The starting design is a 64-residue minibinder that sits against a putative lactoylglutathione lyase from Bdellovibrio, mainly through one strand and two helices. All structures and binding effects described here are computed, not measured.

Target sequence: MSLLITSITINTSHLQGMLGFYRIIGFQFTASKVDKGSEVHRAVHNGVEFSLYSIQNPQRSQIPSLQLGFQITDLEKTVQELVKIPGAMCILDPTDMPDGKKAIVLDPDGHSIELCEL

Starting binder: EEVIEFPSDGGYRISRRNFRRIVRKFAKKLGIDEKEAEKLLREAFKNSSSSRDFIRFIQSVLFQ

A model of the two together, with the target as the first chain:
């Protein structure tokens, strides 16, 4: 029996910042239009679709509840580039831990993103 | 550089540069000076039992 995550979709009012953020992490996005001219950007990595949908007029009343983790290479360089994205920030710096080097950053929507280098 | 660790999860750190950057964002968001923002952040760190608690506090200020 196997279970696979096949897709993750985030609606965002910070599309350009989110695109930049996740490109630095390693996603390659392709843009397409959906009904009524809305924009969606899709990346497929290891069989998983990661999509960013542009929304208008954010309903900003809630702390972001989604947290994502990514295994990457060259954690310190990646974090240095991520913090250049407007709205992104590093909260917990790259730190050597028993199970790998790790850091925690916030994306432009405020999602907590754990980055790990083995 | 200054290292701030959370005992319960054993190793996460905040550098002096990142701490100051968070302070500036707090000050701007809350409309207070950086000295008062730093005081709030240090109190939140002191009262947090884990890095998760601290991150949730930061999110609640900056993204609410």
């Amino acid at each position: 029996m196997s279970l696979l995550i096949t897709s993750i979709t985030i609606n965002t009012s910070h599309l350009q910042g989110m695109l930049g953020f996740y490109r630095i992490i390693g996603f390659q996005f392709t843009a397409s239009k959906v009904d009524k001219g809305s924009e969606v950007h899709r990346a497929v990595h290891n069989g998983v679709e990661f999509s960013l949908y542009s929304i208008q007029n954010p309903q900003r009343s809630q702390i972001p509840s989604l947290q994502l983790g990514f295994q990457i290479t060259d954690l310190e360089k990646t974090v240095q580039e991520l913090v250049k994205i407007p709205g992104a920030m590093c909260i917990l710096d790259p730190t050597d831990m028993p199970d790998g080097k790790k850091a925690i950053v916030l994306d432009p929507d405020g999602h907590s993103i754990e980055l790990c280098e083995l | 550089e200054e290292v701030i660790e959370f005992p319960s999860d054993g190793g996460y750190r905040i550098s002096r540069r990142n701490f100051r950057r968070i302070v500036r964002k707090f000050a701007k968001k809350l409309g207070i000076d950086e000295k008062e923002a730093e005081k709030l952040l240090r109190e939140a760190f002191k009262n947090s039992s884990s890095s998760r608690d601290f991150i949730r506090f930061i999110q609640s200020v900056l993204f609410q």

On binder strand 2, Arg13 pairs backbone to backbone with target Asp93, while Tyr12 lies against target Leu92, Met97 and Ile104. Helix 1 brings Asn18 to target Cys90 and Asp93, and Ile22 to target Met89 and Ile91. On helix 3, Ile55, Ile58 and Leu62 cover more of this nonpolar surface, and Gln59 hydrogen-bonds to the backbone of target Gly110. Each mutant is made from, and compared with, the best design so far, called the incumbent.

## Mutant 1: I22Y

I22Y, in helix 1, is expected to reduce affinity. Tyrosine retains contact with target Met89 and Ile91 and adds hydrogen bonds to the target backbone, but binder Asn18 and Ile55 lose some packing. The larger ring may disturb the surrounding fit.

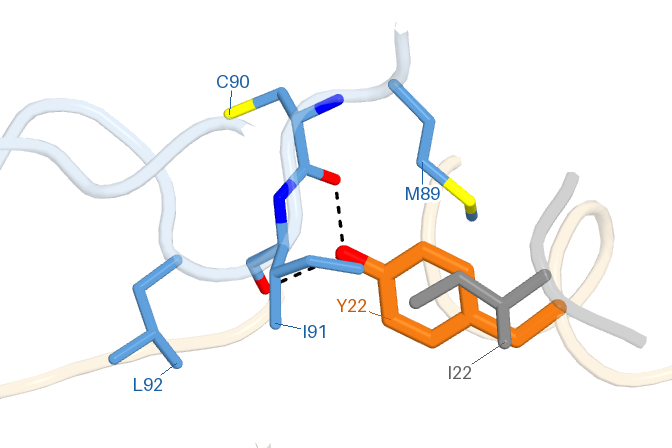
I22Y is shown with the old side chain in gray, the new in orange, and target Met89, Cys90, Ile91 and Leu92 in blue. Here and below, any dashes link polar atoms that lie close in one sampled model; the discussion ignores those that don't recur across predictions.

## Mutant 2: R52L

R52L, in helix 3, leaves predicted affinity about the same and is not kept. Either side chain only grazes target Gln67, suggesting that the charge contributes little here.

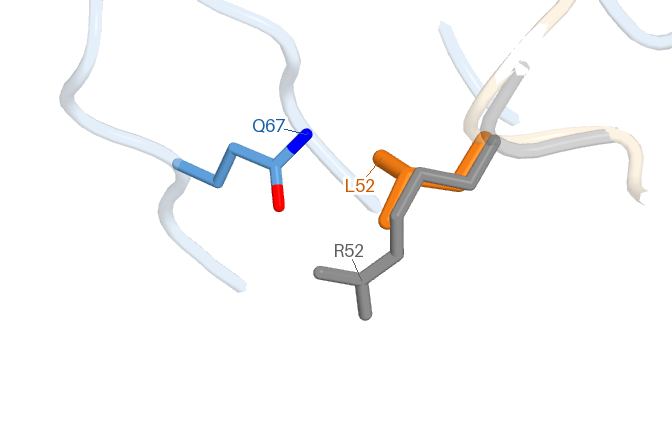
R52L is shown beside target Gln67.

## Mutant 3: R13H+F63R

R13H+F63R is computed to be neutral, so the incumbent stays. His13 preserves the strand pairing and adds a hydrogen bond to target Thr95, while binder Phe6 gains contact with target Leu92. Near the binder's C terminus, Arg63 trades phenylalanine's packing against target Leu106, Asp109 and Gly110 for contacts with target Ser61 and Gln62. Gains and losses may cancel.

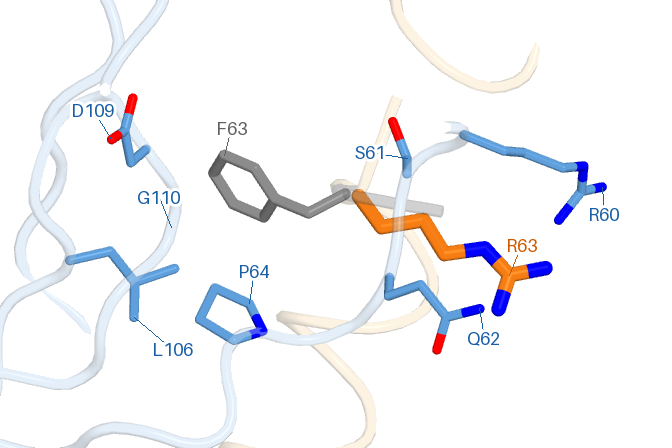
F63R is shown with target residues including Ser61, Gln62, Leu106 and Asp109.

## Mutant 4: R56M

R56M, in helix 3, makes little predicted difference and is set aside. Arginine brushes target Ile63 and Pro64, and methionine only the former, consistent with a peripheral position.

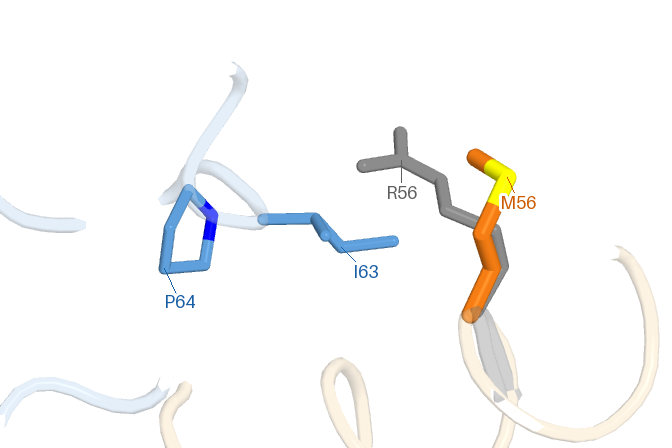
R56M appears with target Ile63 and Pro64.

## Mutant 5: G11P+R13K

G11P+R13K is expected to enhance affinity and becomes the incumbent. Lys13 keeps the pairing with target Asp93 and adds a backbone hydrogen bond to target Thr95. Pro11, like glycine, scarcely reaches the target, but may stiffen the loop preceding strand 2. Elsewhere, binder Arg21 now meets target Met89, and binder Phe54 meets target Ile91 and Leu92, although binder Tyr12 and Asn18 lose some contacts. Neither mutation can be credited alone.

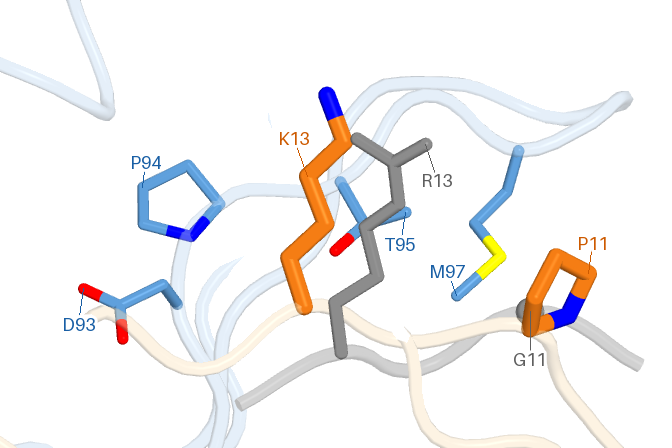
G11P+R13K is shown with target Asp93, Pro94, Thr95 and Met97.

## Mutant 6: I22V+I55F

I22V+I55F is a poorer predicted binder. The shorter Val22 no longer reaches target Ile91, and Phe55 leaves target Ile91 and Leu92 for Gln67 and Ser112. Binder Arg21 also loses target Met89. Thinner coverage of the hydrophobic patch is a plausible cause, to which either mutation could contribute.

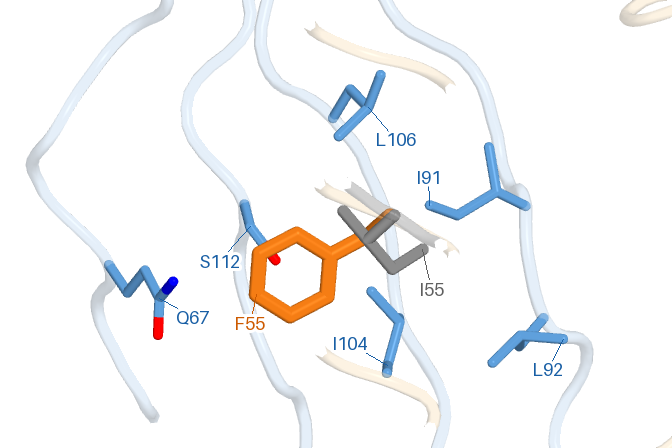
I55F is shown with target residues including Gln67, Ile91, Leu92 and Ser112.

## Mutant 7: Y12A

Y12A, on strand 2, is computed to be unfavorable. Alanine still touches target Leu92 but loses target Met97, probably because a methyl group cannot span the surface that the ring covers.

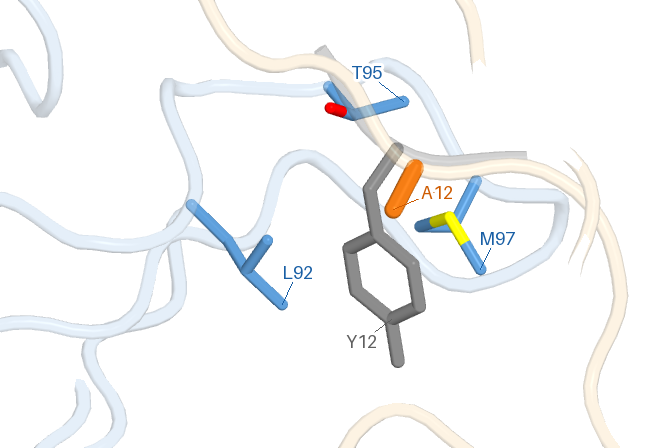
Y12A appears with target Leu92, Thr95 and Met97.

## Mutant 8: K13D

K13D is expected to reduce affinity. This strand position keeps its contacts with target Asp93 and Thr95, so they do not explain the result. Repulsion between the new carboxylate and target Asp93 is one possibility, which arginine, histidine and lysine would all avoid.

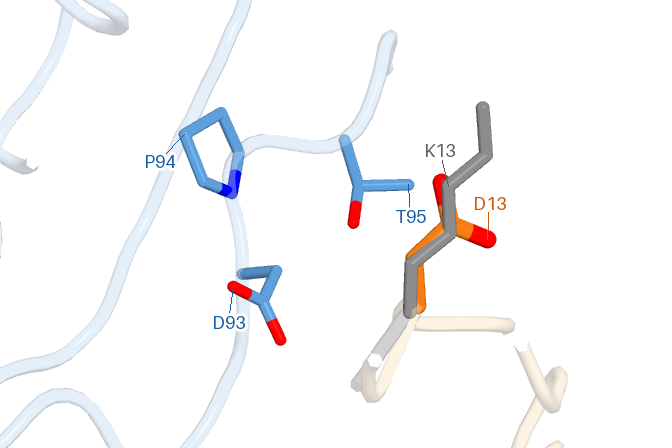
K13D is shown with target Asp93, Pro94 and Thr95.

## Mutant 9: N18H

N18H, in helix 1, gives a better predicted binder and is carried forward. Like asparagine, histidine touches target Cys90 and hydrogen-bonds to target Asp93, but it also packs against that aspartate and target Val83. The imidazole appears to add surface while preserving the polar interaction, even though binder Ile55 loses contact with target Leu92.

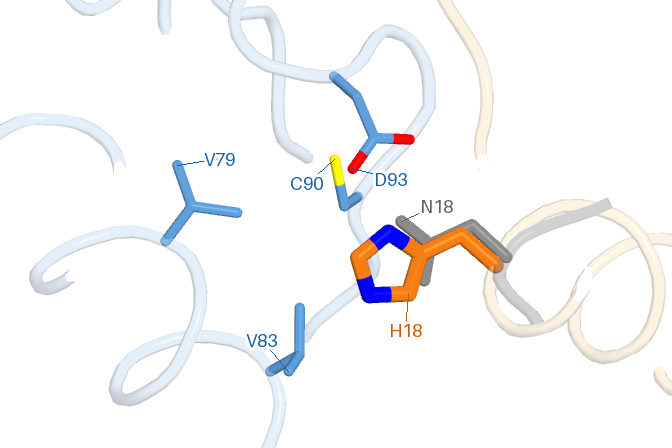
N18H is shown with target Val79, Val83, Cys90 and Asp93.

## Mutant 10: I22Q+Q59I

I22Q+Q59I is computed to be strongly unfavorable. The mutant cannot be placed reliably on the target, so its contacts are unknown. Plausibly, Gln22 is too polar for target Met89 and Ile91, while Ile59 lacks the amide that bonds to target Gly110.

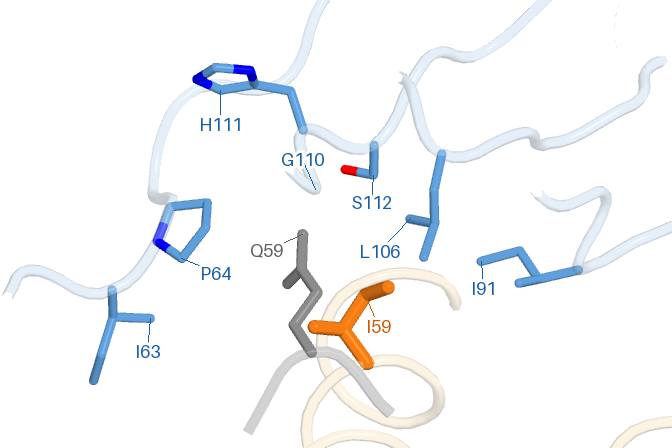
Q59I is shown with target residues including Ile63, Leu106 and Gly110.

## Mutant 11: H18N+R52M

H18N+R52M is a poorer predicted binder. Restoring Asn18 gives up packing against target Val83 and Asp93, whereas Met52, like arginine, only skims target Gln67. The reversion is the likelier cause, since mutant 9 isolates the opposite change.

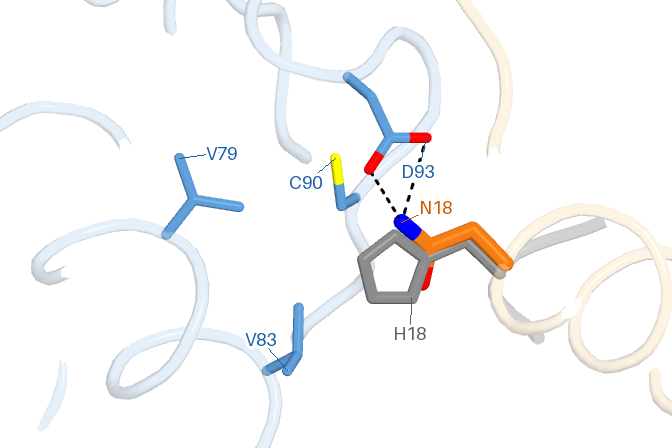
H18N appears with target Val79, Val83, Cys90 and Asp93.

## Mutant 12: D9E

D9E, in a binder loop, is expected to reduce affinity. Neither acidic residue makes lasting contact with the target, and the interface offers no explanation.

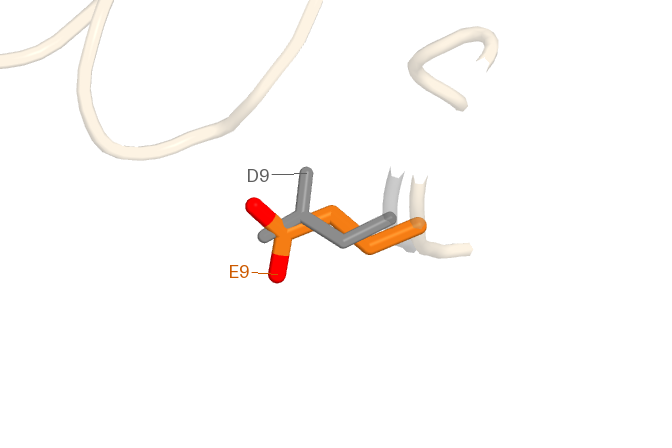
D9E is shown with no target residue near enough to draw.

## Mutant 13: Y12A

Y12A, now made in the incumbent carrying His18, is again computed to be unfavorable. Contact with target Leu92 survives and that with Met97 disappears, suggesting that the ring's reach matters in both backgrounds.

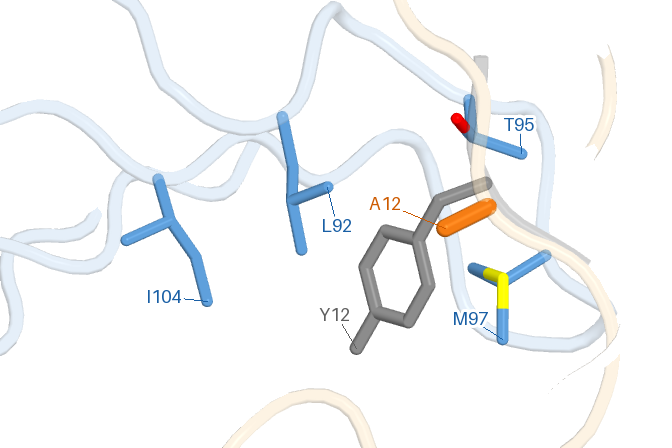
Y12A is shown with target Leu92, Thr95, Met97 and Ile104.

## Mutant 14: Y12I+F54Y

Y12I+F54Y is a much poorer predicted binder. Both positions keep target Leu92, but Ile12 loses target Met97 and Tyr54, in helix 3, loses target Ile91. Binder Lys13 also stops packing against target Thr95. Isoleucine may be too short, and the added hydroxyl may suit the nonpolar patch poorly, but their shares cannot be separated.

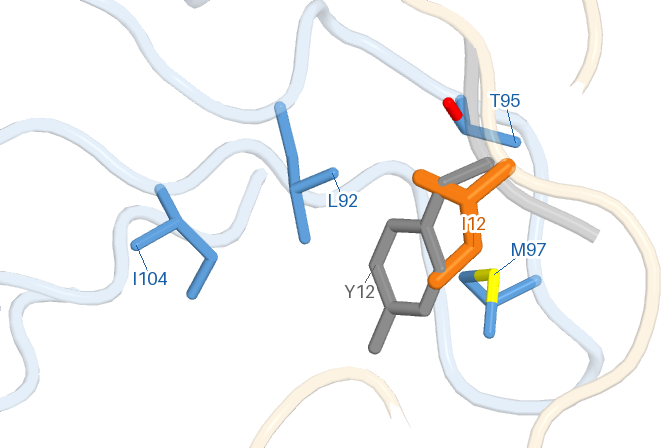
Y12I appears with target Leu92, Thr95, Met97 and Ile104.

## Mutant 15: S15Y+L62R

S15Y+L62R is expected to reduce affinity sharply, and its modelled placement is uncertain. In the incumbent, the backbone of Ser15 bonds to target Asp93, and Leu62 rests on target Met89. Tyrosine might crowd the loop, and arginine might bring charge to a hydrophobic contact.

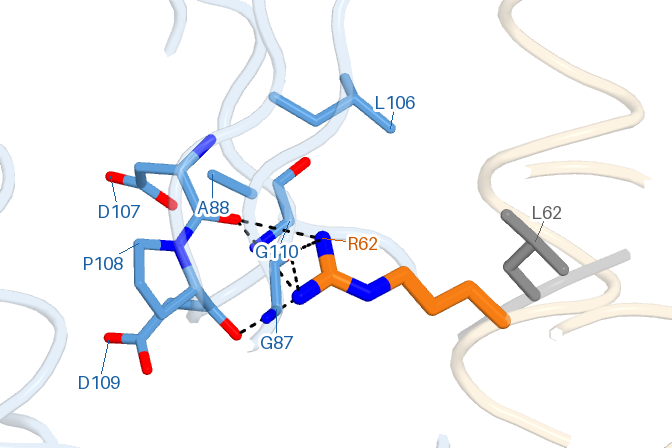
L62R is shown with target residues including Gly87, Ala88, Pro108 and Asp109.

## Mutant 16: Q64S

Q64S is a comparable predicted binder and is not adopted. The binder's last residue exchanges a glancing contact with target Ile63 for one with target Ser61, and seems to contribute little either way.

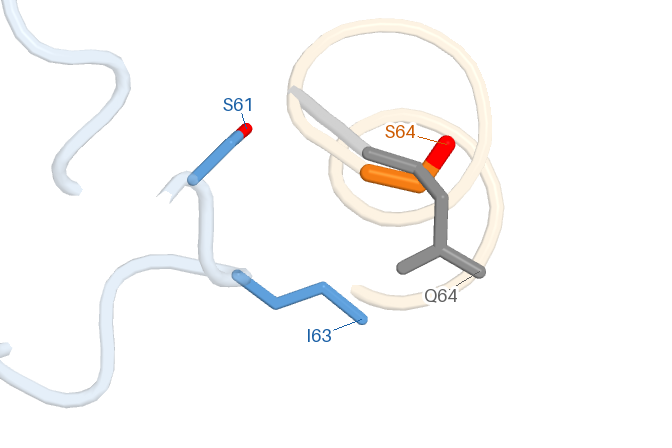
Q64S is shown beside target Ser61 and Ile63.

## Mutant 17: I55K+Q59R

I55K+Q59R is computed to be highly unfavorable, with no dependable bound arrangement. Lysine replaces an isoleucine lying against target Ile91 and Ile104, where burying a charge would probably be costly. One helical turn away, arginine may disrupt the hydrogen bond that glutamine makes to target Gly110.

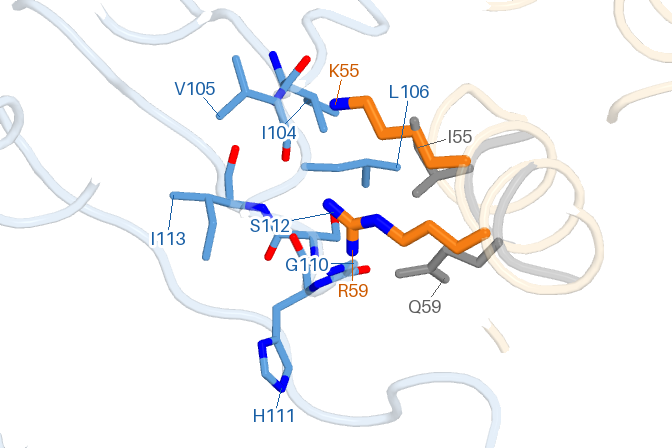
I55K+Q59R is overlaid on the earlier design's pose, with target residues including Ile104, Leu106, Gly110 and Ser112.

## The resulting design

The best design overall is mutant 9, which carries G11P+R13K+N18H. It is a far better predicted binder than the starting design, and its interface is modelled with confidence.

Final binder: EEVIEFPSDGPYKISRRHFRRIVRKFAKKLGIDEKEAEKLLREAFKNSSSSRDFIRFIQSVLFQ

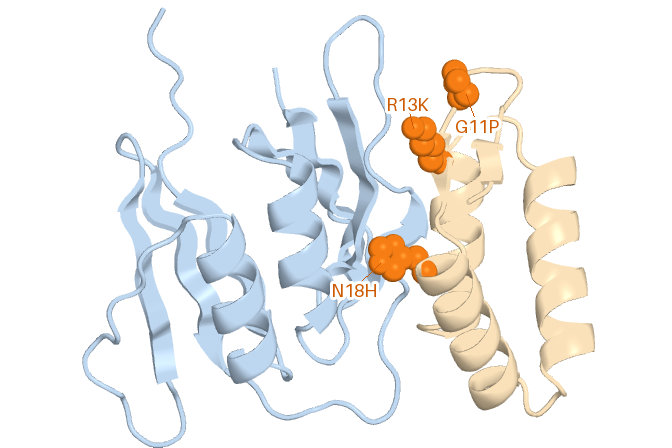
The final complex shows the target in pale blue and the binder in pale orange, with side chains that differ from the start as orange spheres.

The predictions favor a binder that covers target Met89, Ile91, Leu92 and Ile104 with well-fitted nonpolar side chains, here Ile22, Phe54, Ile55, Ile58 and Leu62. Support for these comes mostly from contacts and double mutants. Along strand 2, they favor a large ring such as Tyr12 reaching target Met97, and Pro11 together with Lys13, whose backbone bonds to target Asp93 and Thr95. Histidine is preferred over asparagine at binder position 18, where it combines wider packing with a hydrogen bond. Binder Arg21 and Gln59 supply further hydrogen bonds to the target backbone.

The predictions disfavor shortening binder Tyr12, an acidic residue at position 13, tyrosine at 22 and glutamate at 9. Combinations that put polar or charged groups on the hydrophobic face fare worst, whereas the single mutations tried at peripheral binder positions 52, 56 and 64 make little predicted difference.